Interviewer: The starting design is a 92-residue minibinder: MDEAVRRRLERDFRKNRMFRESLAEVFAELGYGSVDEELLERAARAFVEFVDENPELHAEYRRKRRLLPSEANREFFPFFADFLAEHPEYLN

Its target is a Knr4/Smi1-like domain-containing protein from Acinetobacter: MTLLKTHIEFRSDNFPPTSEEKEEWDRQIWGHTLAKYLSEELPKYGLNVSDFINEDWGYLIPLADEKFKGIWVGCNHYQEYENGFWVFIDPCRPIIKKGFFKKIDISEQLTFVADILNEILTSNPEIYAQHWWDEKDMKLIGE

Predicted complex (target, then binder):
Amino acid sequence: MTLLKTHIEFRSDNFPPTSEEKEEWDRQIWGHTLAKYLSEELPKYGLNVSDFINEDWGYLIPLADEKFKGIWVGCNHYQEYENGFWVFIDPCRPIIKKGFFKKIDISEQLTFVADILNEILTSNPEIYAQHWWDEKDMKLIGE
Amino acid sequence: MDEAVRRRLERDFRKNRMFRESLAEVFAELGYGSVDEELLERAARAFVEFVDENPELHAEYRRKRRLLPSEANREFFPFFADFLAEHPEYLN
Repeated sequence: MTLLKTHIEFRSDNFPPTSEEKEEWDRQIWGHTLAKYLSEELPKYGLNVSDFINEDWGYLIPLADEKFKGIWVGCNHYQEYENGFWVFIDPCRPIIKKGFFKKIDISEQLTFVADILNEILTSNPEIYAQHWWDEKDMKLIGE
Repeated sequence: MDEAVRRRLERDFRKNRMFRESLAEVFAELGYGSVDEELLERAARAFVEFVDENPELHAEYRRKRRLLPSEANREFFPFFADFLAEHPEYLN
């Protein structure tokens, strides 16, 4: 499933950095307000979350239900624009390992999460310029 | 080493969940069943040397993990594991 949607960029003025995020010397990436927003919206669409966790690349939102084990939603500031953001699903690969020598296809789970993220991000009038990255775009990240 | 780089490395060892999970896999591969504070401190010092010797590899890792954290960790940590295997004195 090389055509999976896993990364969406968009713009919004509603997710500014917090005071704490502005004070960190070497931190160029923020997303606390966006992570909080997503954590509140995802359960409304059937995706339970446990919390959201600050990483140096942004915010990690672990999915709580067993069938989404090992799948996370991530978000961060997209530095090309002051009000630009990324939301993504990690891992972006359809096959993962489960235990010794067993592989599991998670493409259905990834698609389900992507559809919900799309609904959340496109239904909010304060979010605009949404762009799901396709395979060509994704090669730019990996290179 | 630049002070900003040193602070980033400290944050990874103390707070970065995905980094710590990948590091735990390296320790397990090298035969360490449990990870105490002394082992973490030795690994942190080894990691500083590894980054000093491989700055472009580390920069690529940090760039990639912003949007592909699982893939970046999967690609990067085998190099650190090799470094530790070649320099066992850091952990002993």

How does the binder sit?

Designer: Every structure and binding outcome here comes from prediction, with nothing measured. Binder residues 66 to 70 lie against the target's strands, with L67 on target W86, F88 and I141, and P69 on target W57, F88 and D90. Binder R62 and R65 form salt bridges with D56 in an acidic target loop, while binder M18 rests on target L60 and W72.

Interviewer: The first variant changes R to K at position 11 and P to M at position 69. What happens?

Designer: Binder R11 pairs with target E24 and hydrogen-bonds to N54, and P69 occupies that largely aromatic patch. The variant ranks lower, and its placement becomes uncertain. A flexible methionine may fit less well than the compact proline ring, but either mutation could be responsible.

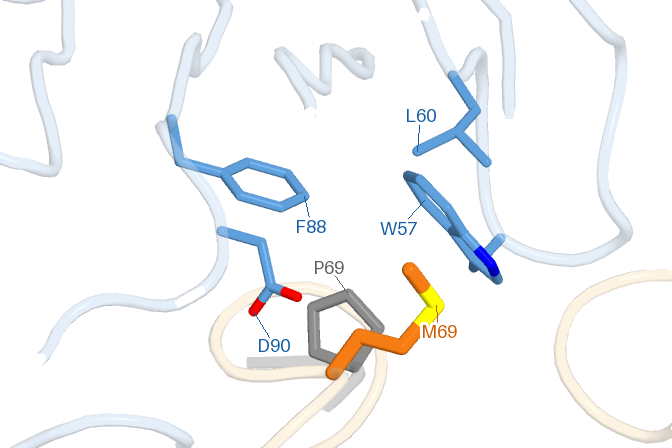
P to M at position 69 near target W57, L60, F88 and D90, with the old side chain gray, the new one orange and target residues blue. In every panel, a dashed line is a polar contact in that particular model; the discussion ignores those that don't recur across predictions.

Interviewer: What about R to N at position 7?

Designer: Binder R7, in the first helix, has no lasting contact with the target. Predicted binding is unchanged. Asparagine finds no partner either, which probably explains the indifference, and the starting sequence remains the working design.

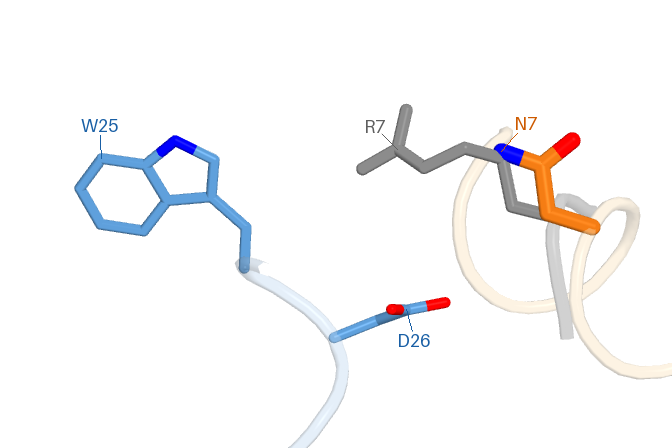
R to N at position 7, with target W25 and D26.

Interviewer: And L to I at position 9, with R to E at position 63?

Designer: Neither original residue steadily touches the target. This pair comes out ahead in the prediction and becomes the working design. The replacements make no steady contact either, but binder R65 now meets target W57, L67 trades target I141 for M138, and L68 leaves I141. The effect may be indirect, since the contacts offer no clear explanation.

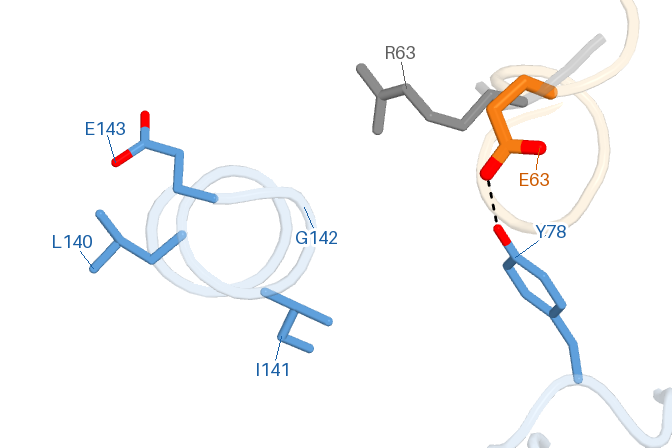
R to E at position 63, with target Y78 and L140 through E143.

Interviewer: How does R to I at position 17 fare alongside E to W at position 63?

Designer: In the working design, R17 lies against target L60, and E63 has no regular partner. The mutations are predicted to be tolerated, without a gain, and are not kept. Isoleucine grazes target E55 and L60, and tryptophan reaches target G142, apparently too little to matter overall.

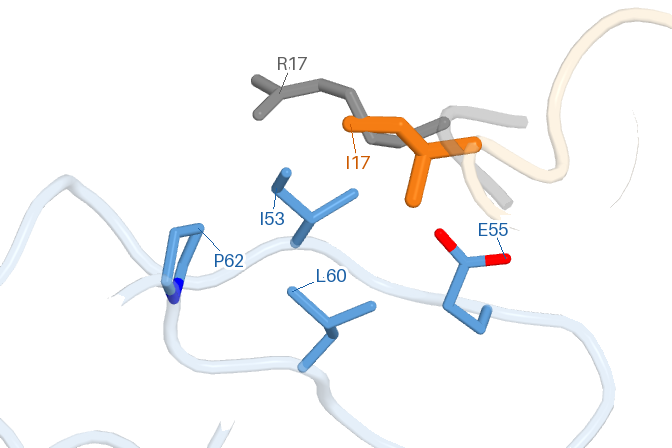
R to I at position 17, with target I53, E55, L60 and P62.

Interviewer: Suppose the only mutation is E to R at position 63, restoring the original residue.

Designer: The glutamate has no stable contact to lose. The variant ranks about level, so E63 stays. Arginine skims target I141, G142 and E143, while binder L67 regains target I141 and R74 meets target R93. Position 63 seems permissive, which suggests that the earlier gain owes more to binder I9.

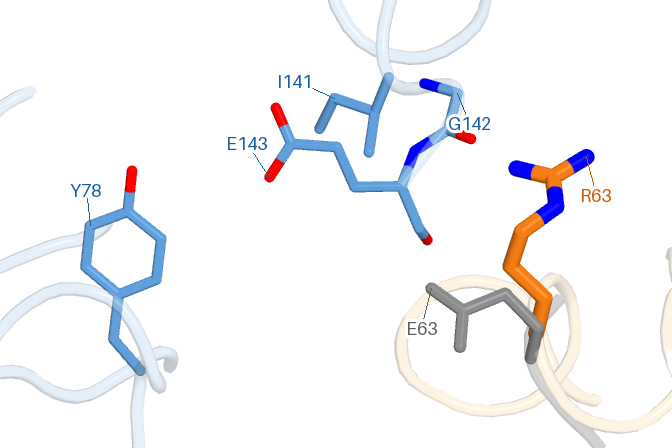
E to R at position 63, with target Y78, I141, G142 and E143.

Interviewer: What does E to R at position 53 do?

Designer: Binder E53 sits in the third helix, away from the target. The charge reversal leaves predicted binding unchanged and is set aside. A few contacts shift elsewhere, but the arginine is presumably too distant to contribute.

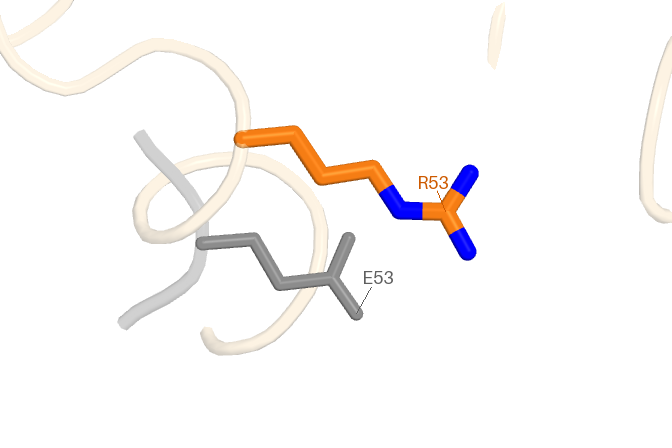
E to R at position 53, with no target residue close enough to draw.

Interviewer: Take R to E at position 66 together with R to M at position 74.

Designer: Binder R66 touches target I29 and makes a backbone hydrogen bond to N76, while R74 sits near the similarly charged target R93. This variant is predicted to bind worse. Glutamate keeps the backbone bond and meets target W57, methionine only brushes R93, and the binder shifts position. An added negative charge may suit this acidic surface poorly, though the mutations cannot be separated here.

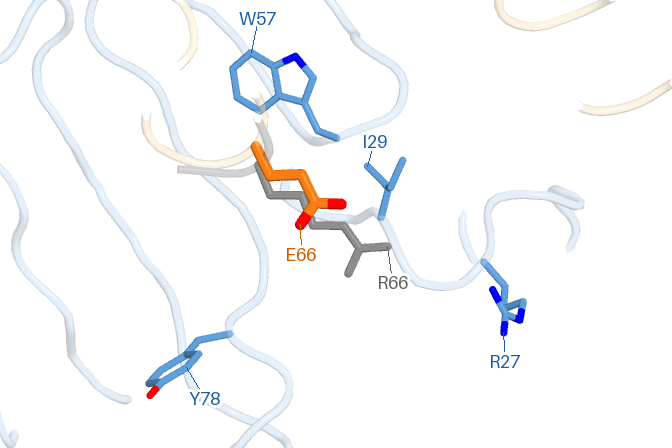
R to E at position 66, with target R27, I29, W57 and Y78.

Interviewer: What of P to D at position 69 and S to I at position 70?

Designer: Binder P69 nestles against target W57, F88 and D90, and S70 holds D90 through backbone and side-chain hydrogen bonds. The variant ranks far lower, with no reliable bound arrangement. Aspartate would put a charge among aromatic rings and beside another acid, while isoleucine lacks serine's hydroxyl. Either could account for the loss.

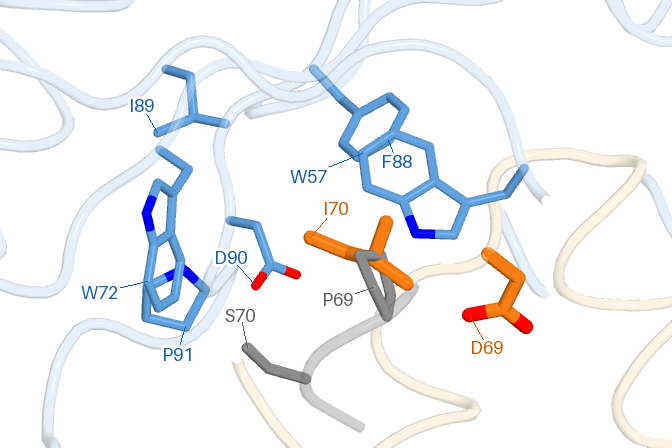
P to D at position 69 and S to I at position 70, laid onto the earlier design's pose, with target W57, W72, F88 and D90.

Interviewer: And L to F at position 67, paired with R to M at position 74?

Designer: Binder L67 fits against target W86, F88 and M138, with a backbone hydrogen bond to H7, and R74 neighbors target R93. Predicted binding is reduced. Phenylalanine retains H7 and W86 but exchanges F88 and M138 for target I141. Methionine has no steady partner, and binder R65 loses target W57. The ring may fit the leucine site poorly, although M74 could share the blame.

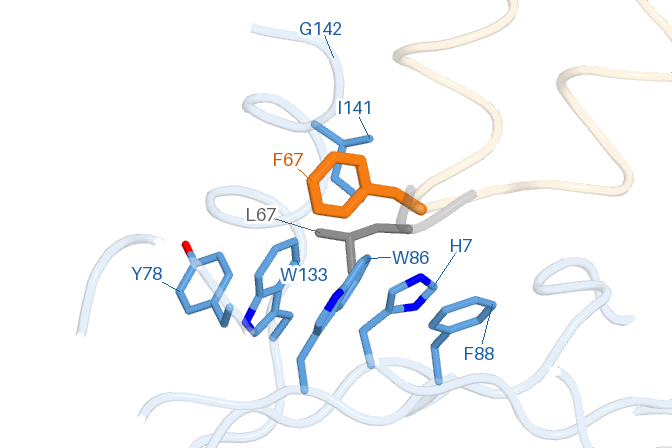
L to F at position 67, with target H7, W86, F88 and I141.

Interviewer: How about R to Y at position 62 with L to I at position 67?

Designer: Binder R62 makes a salt bridge to target D56, and L67 fills the hydrophobic site just described. The pair comes out far behind in the prediction. No dependable pose emerges, so I cannot describe new contacts. Tyrosine cannot replace the charge pairing, and isoleucine branches closer to the backbone, so both are plausible costs.

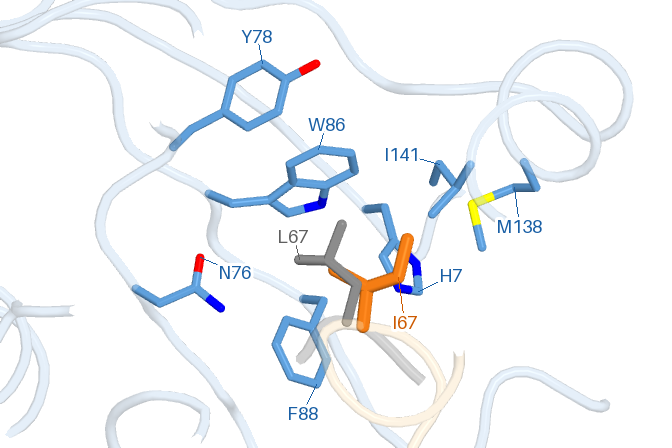
L to I at position 67, with target H7, W86, F88 and M138.

Interviewer: What if L to I at position 67 comes with L to N at position 68?

Designer: Binder L67 has those same partners, and L68, in a loop, lightly touches target H7, D90 and C92. This combination is predicted to be damaging. Yet isoleucine keeps the leucine's partners, asparagine still grazes D90 and C92, and binder N16 gains contact with target E55 and D56, so the contacts explain little. Because I67 can hold a pose here, the previous, larger drop may owe much to losing R62.

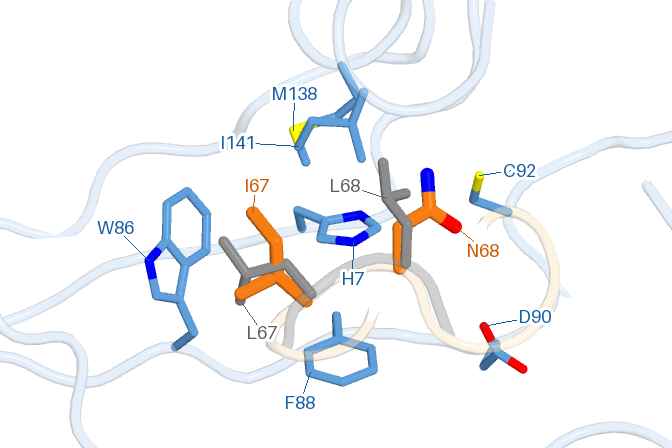
L to I at position 67 and L to N at position 68, with target H7, W86, F88, D90, C92 and M138.

Interviewer: And L to T at position 68 on its own?

Designer: That leucine has only glancing contact with target H7, D90 and C92. The variant ranks lower. Threonine skims the same residues, and binder R11 gains contacts with target N54 and E55. The cause is not evident, though leucine may support the loop's shape or shield the interface edge better than a small polar residue.

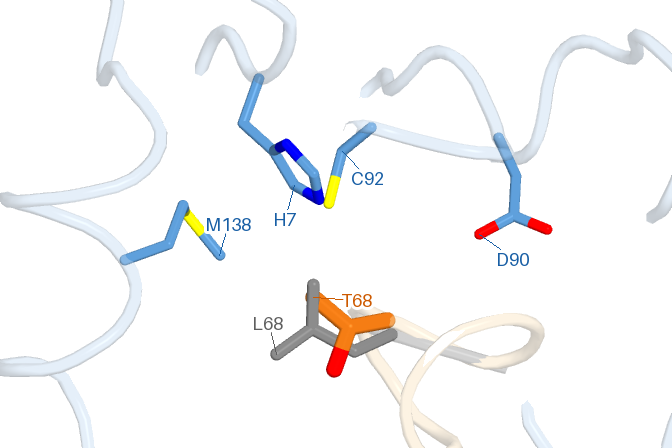
L to T at position 68, with target H7, D90, C92 and M138.

Interviewer: What follows from R to W at position 66 plus L to F at position 67?

Designer: Binder R66 contacts target I29 and N76, and L67 contacts target H7, W86, F88 and M138. The variant is predicted to bind worse. Both backbone hydrogen bonds survive, tryptophan lies against target W57 and N76, and phenylalanine swaps F88 for target I141. Both F67 variants lose that F88 contact, hinting at a shape mismatch, though each carries another mutation.

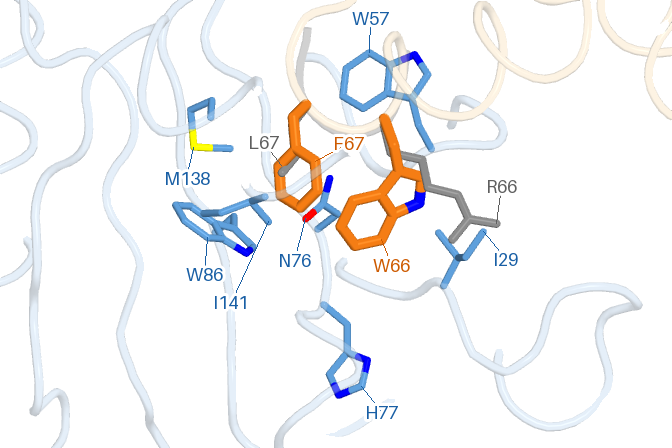
R to W at position 66 and L to F at position 67, with target I29, W57, N76, W86, M138 and I141.

Interviewer: Consider N to F at position 16 and F to L at position 27.

Designer: Binder N16, in a loop, just reaches target E55 and D56, while F27 has no consistent target contact. Predicted binding is improved, and both mutations enter the working design. The new ring spreads across target N54, E55 and D56, while L27 stays off the interface. Binder K15 pairs with target E24, M18 gains a backbone hydrogen bond to target E55, and P69 meets target W72, though some other contacts go. Fuller coverage of the target loop is a likely reason, but L27 may contribute.

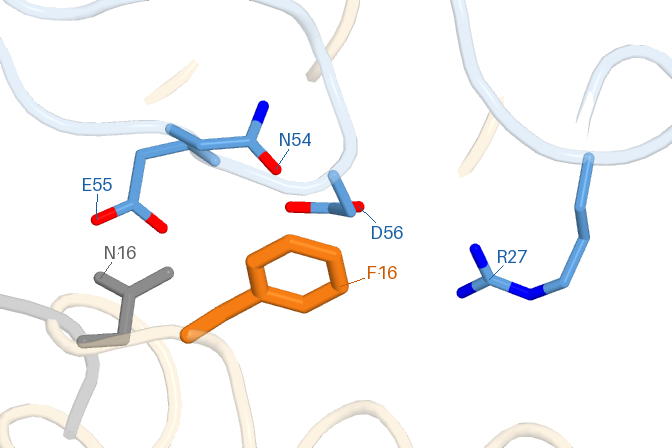
N to F at position 16, with target R27, N54, E55 and D56.

Interviewer: Then what about F to L at position 16?

Designer: The phenylalanine covers target N54 through D56. Leucine comes out behind in the prediction, so F16 stays. The smaller side chain keeps E55 and D56 but loses N54, suggesting that a broad, flat ring serves this loop better than hydrophobicity alone.

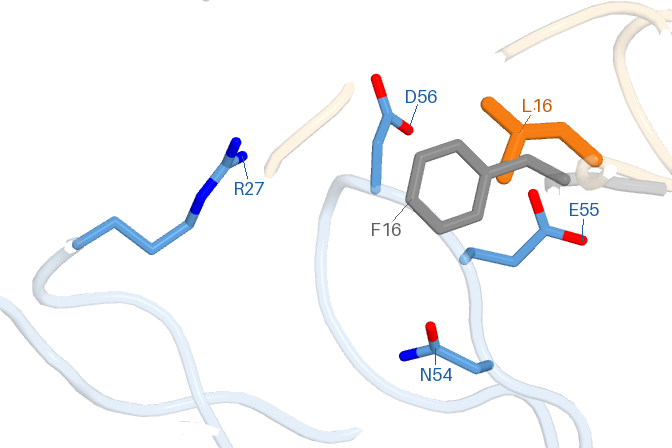
F to L at position 16, with target R27, N54, E55 and D56.

Interviewer: And F to Y at position 19?

Designer: Binder F19, in the second helix, makes no sustained target contact. The mutation is predicted to be advantageous and is carried forward. Tyrosine rests against target D56 and hydrogen-bonds to it. Binder R8 also pairs with target D26, and M18 settles against target E55 and L60, while K15 loses its salt bridge. The added hydroxyl probably helps by giving the aspartate a donor while preserving the ring.

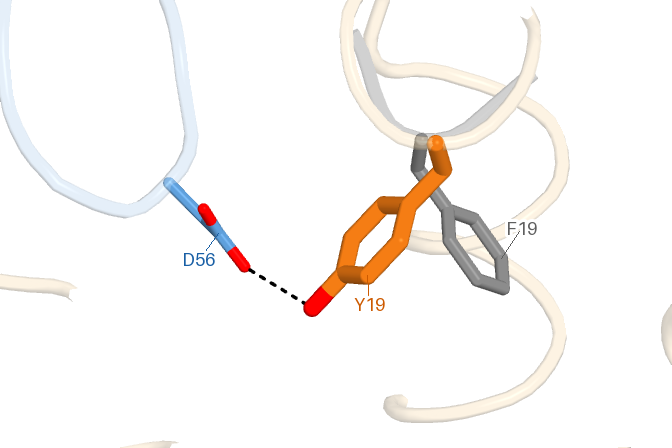
F to Y at position 19, with target D56.

Interviewer: Which design is best overall?

Designer: That one, which ranks far higher than the start and has a confidently predicted interface. It carries I9, F16, Y19, L27 and E63: MDEAVRRRIERDFRKFRMYRESLAEVLAELGYGSVDEELLERAARAFVEFVDENPELHAEYREKRRLLPSEANREFFPFFADFLAEHPEYLN

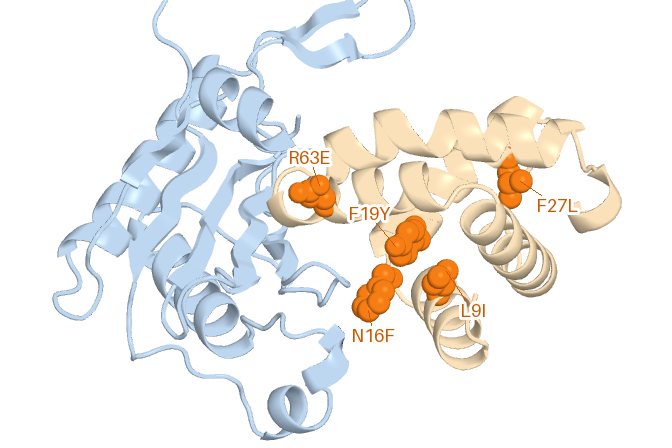
The whole final complex, with the target pale blue, the binder pale orange and side chains that differ from the start as orange spheres.

Interviewer: So what does this target want from a binder?

Designer: The predictions favor engaging two neighboring surfaces. At the target's acidic loop, they favor a broad aromatic ring at binder position 16 and a tyrosine at 19 to hydrogen-bond with D56, alongside the salt bridges from binder R62 and R65. On the target's strands and W57, the modelled interface rests on hydrophobic binder M18, L67 and P69, with S70 bonding to target D90 and backbone hydrogen bonds from positions 66 and 67. Leucine is preferred to threonine at 68, while binder positions 7, 53 and 63 tolerate the substitutions tried.

The predictions argue against an acid at binder position 66 or 69, bulky rings at 66 and 67, and removing R62, P69 or the S70 hydroxyl. Those cautions come from paired mutations, so they are less certain than the preferences at 16, 19 and 68.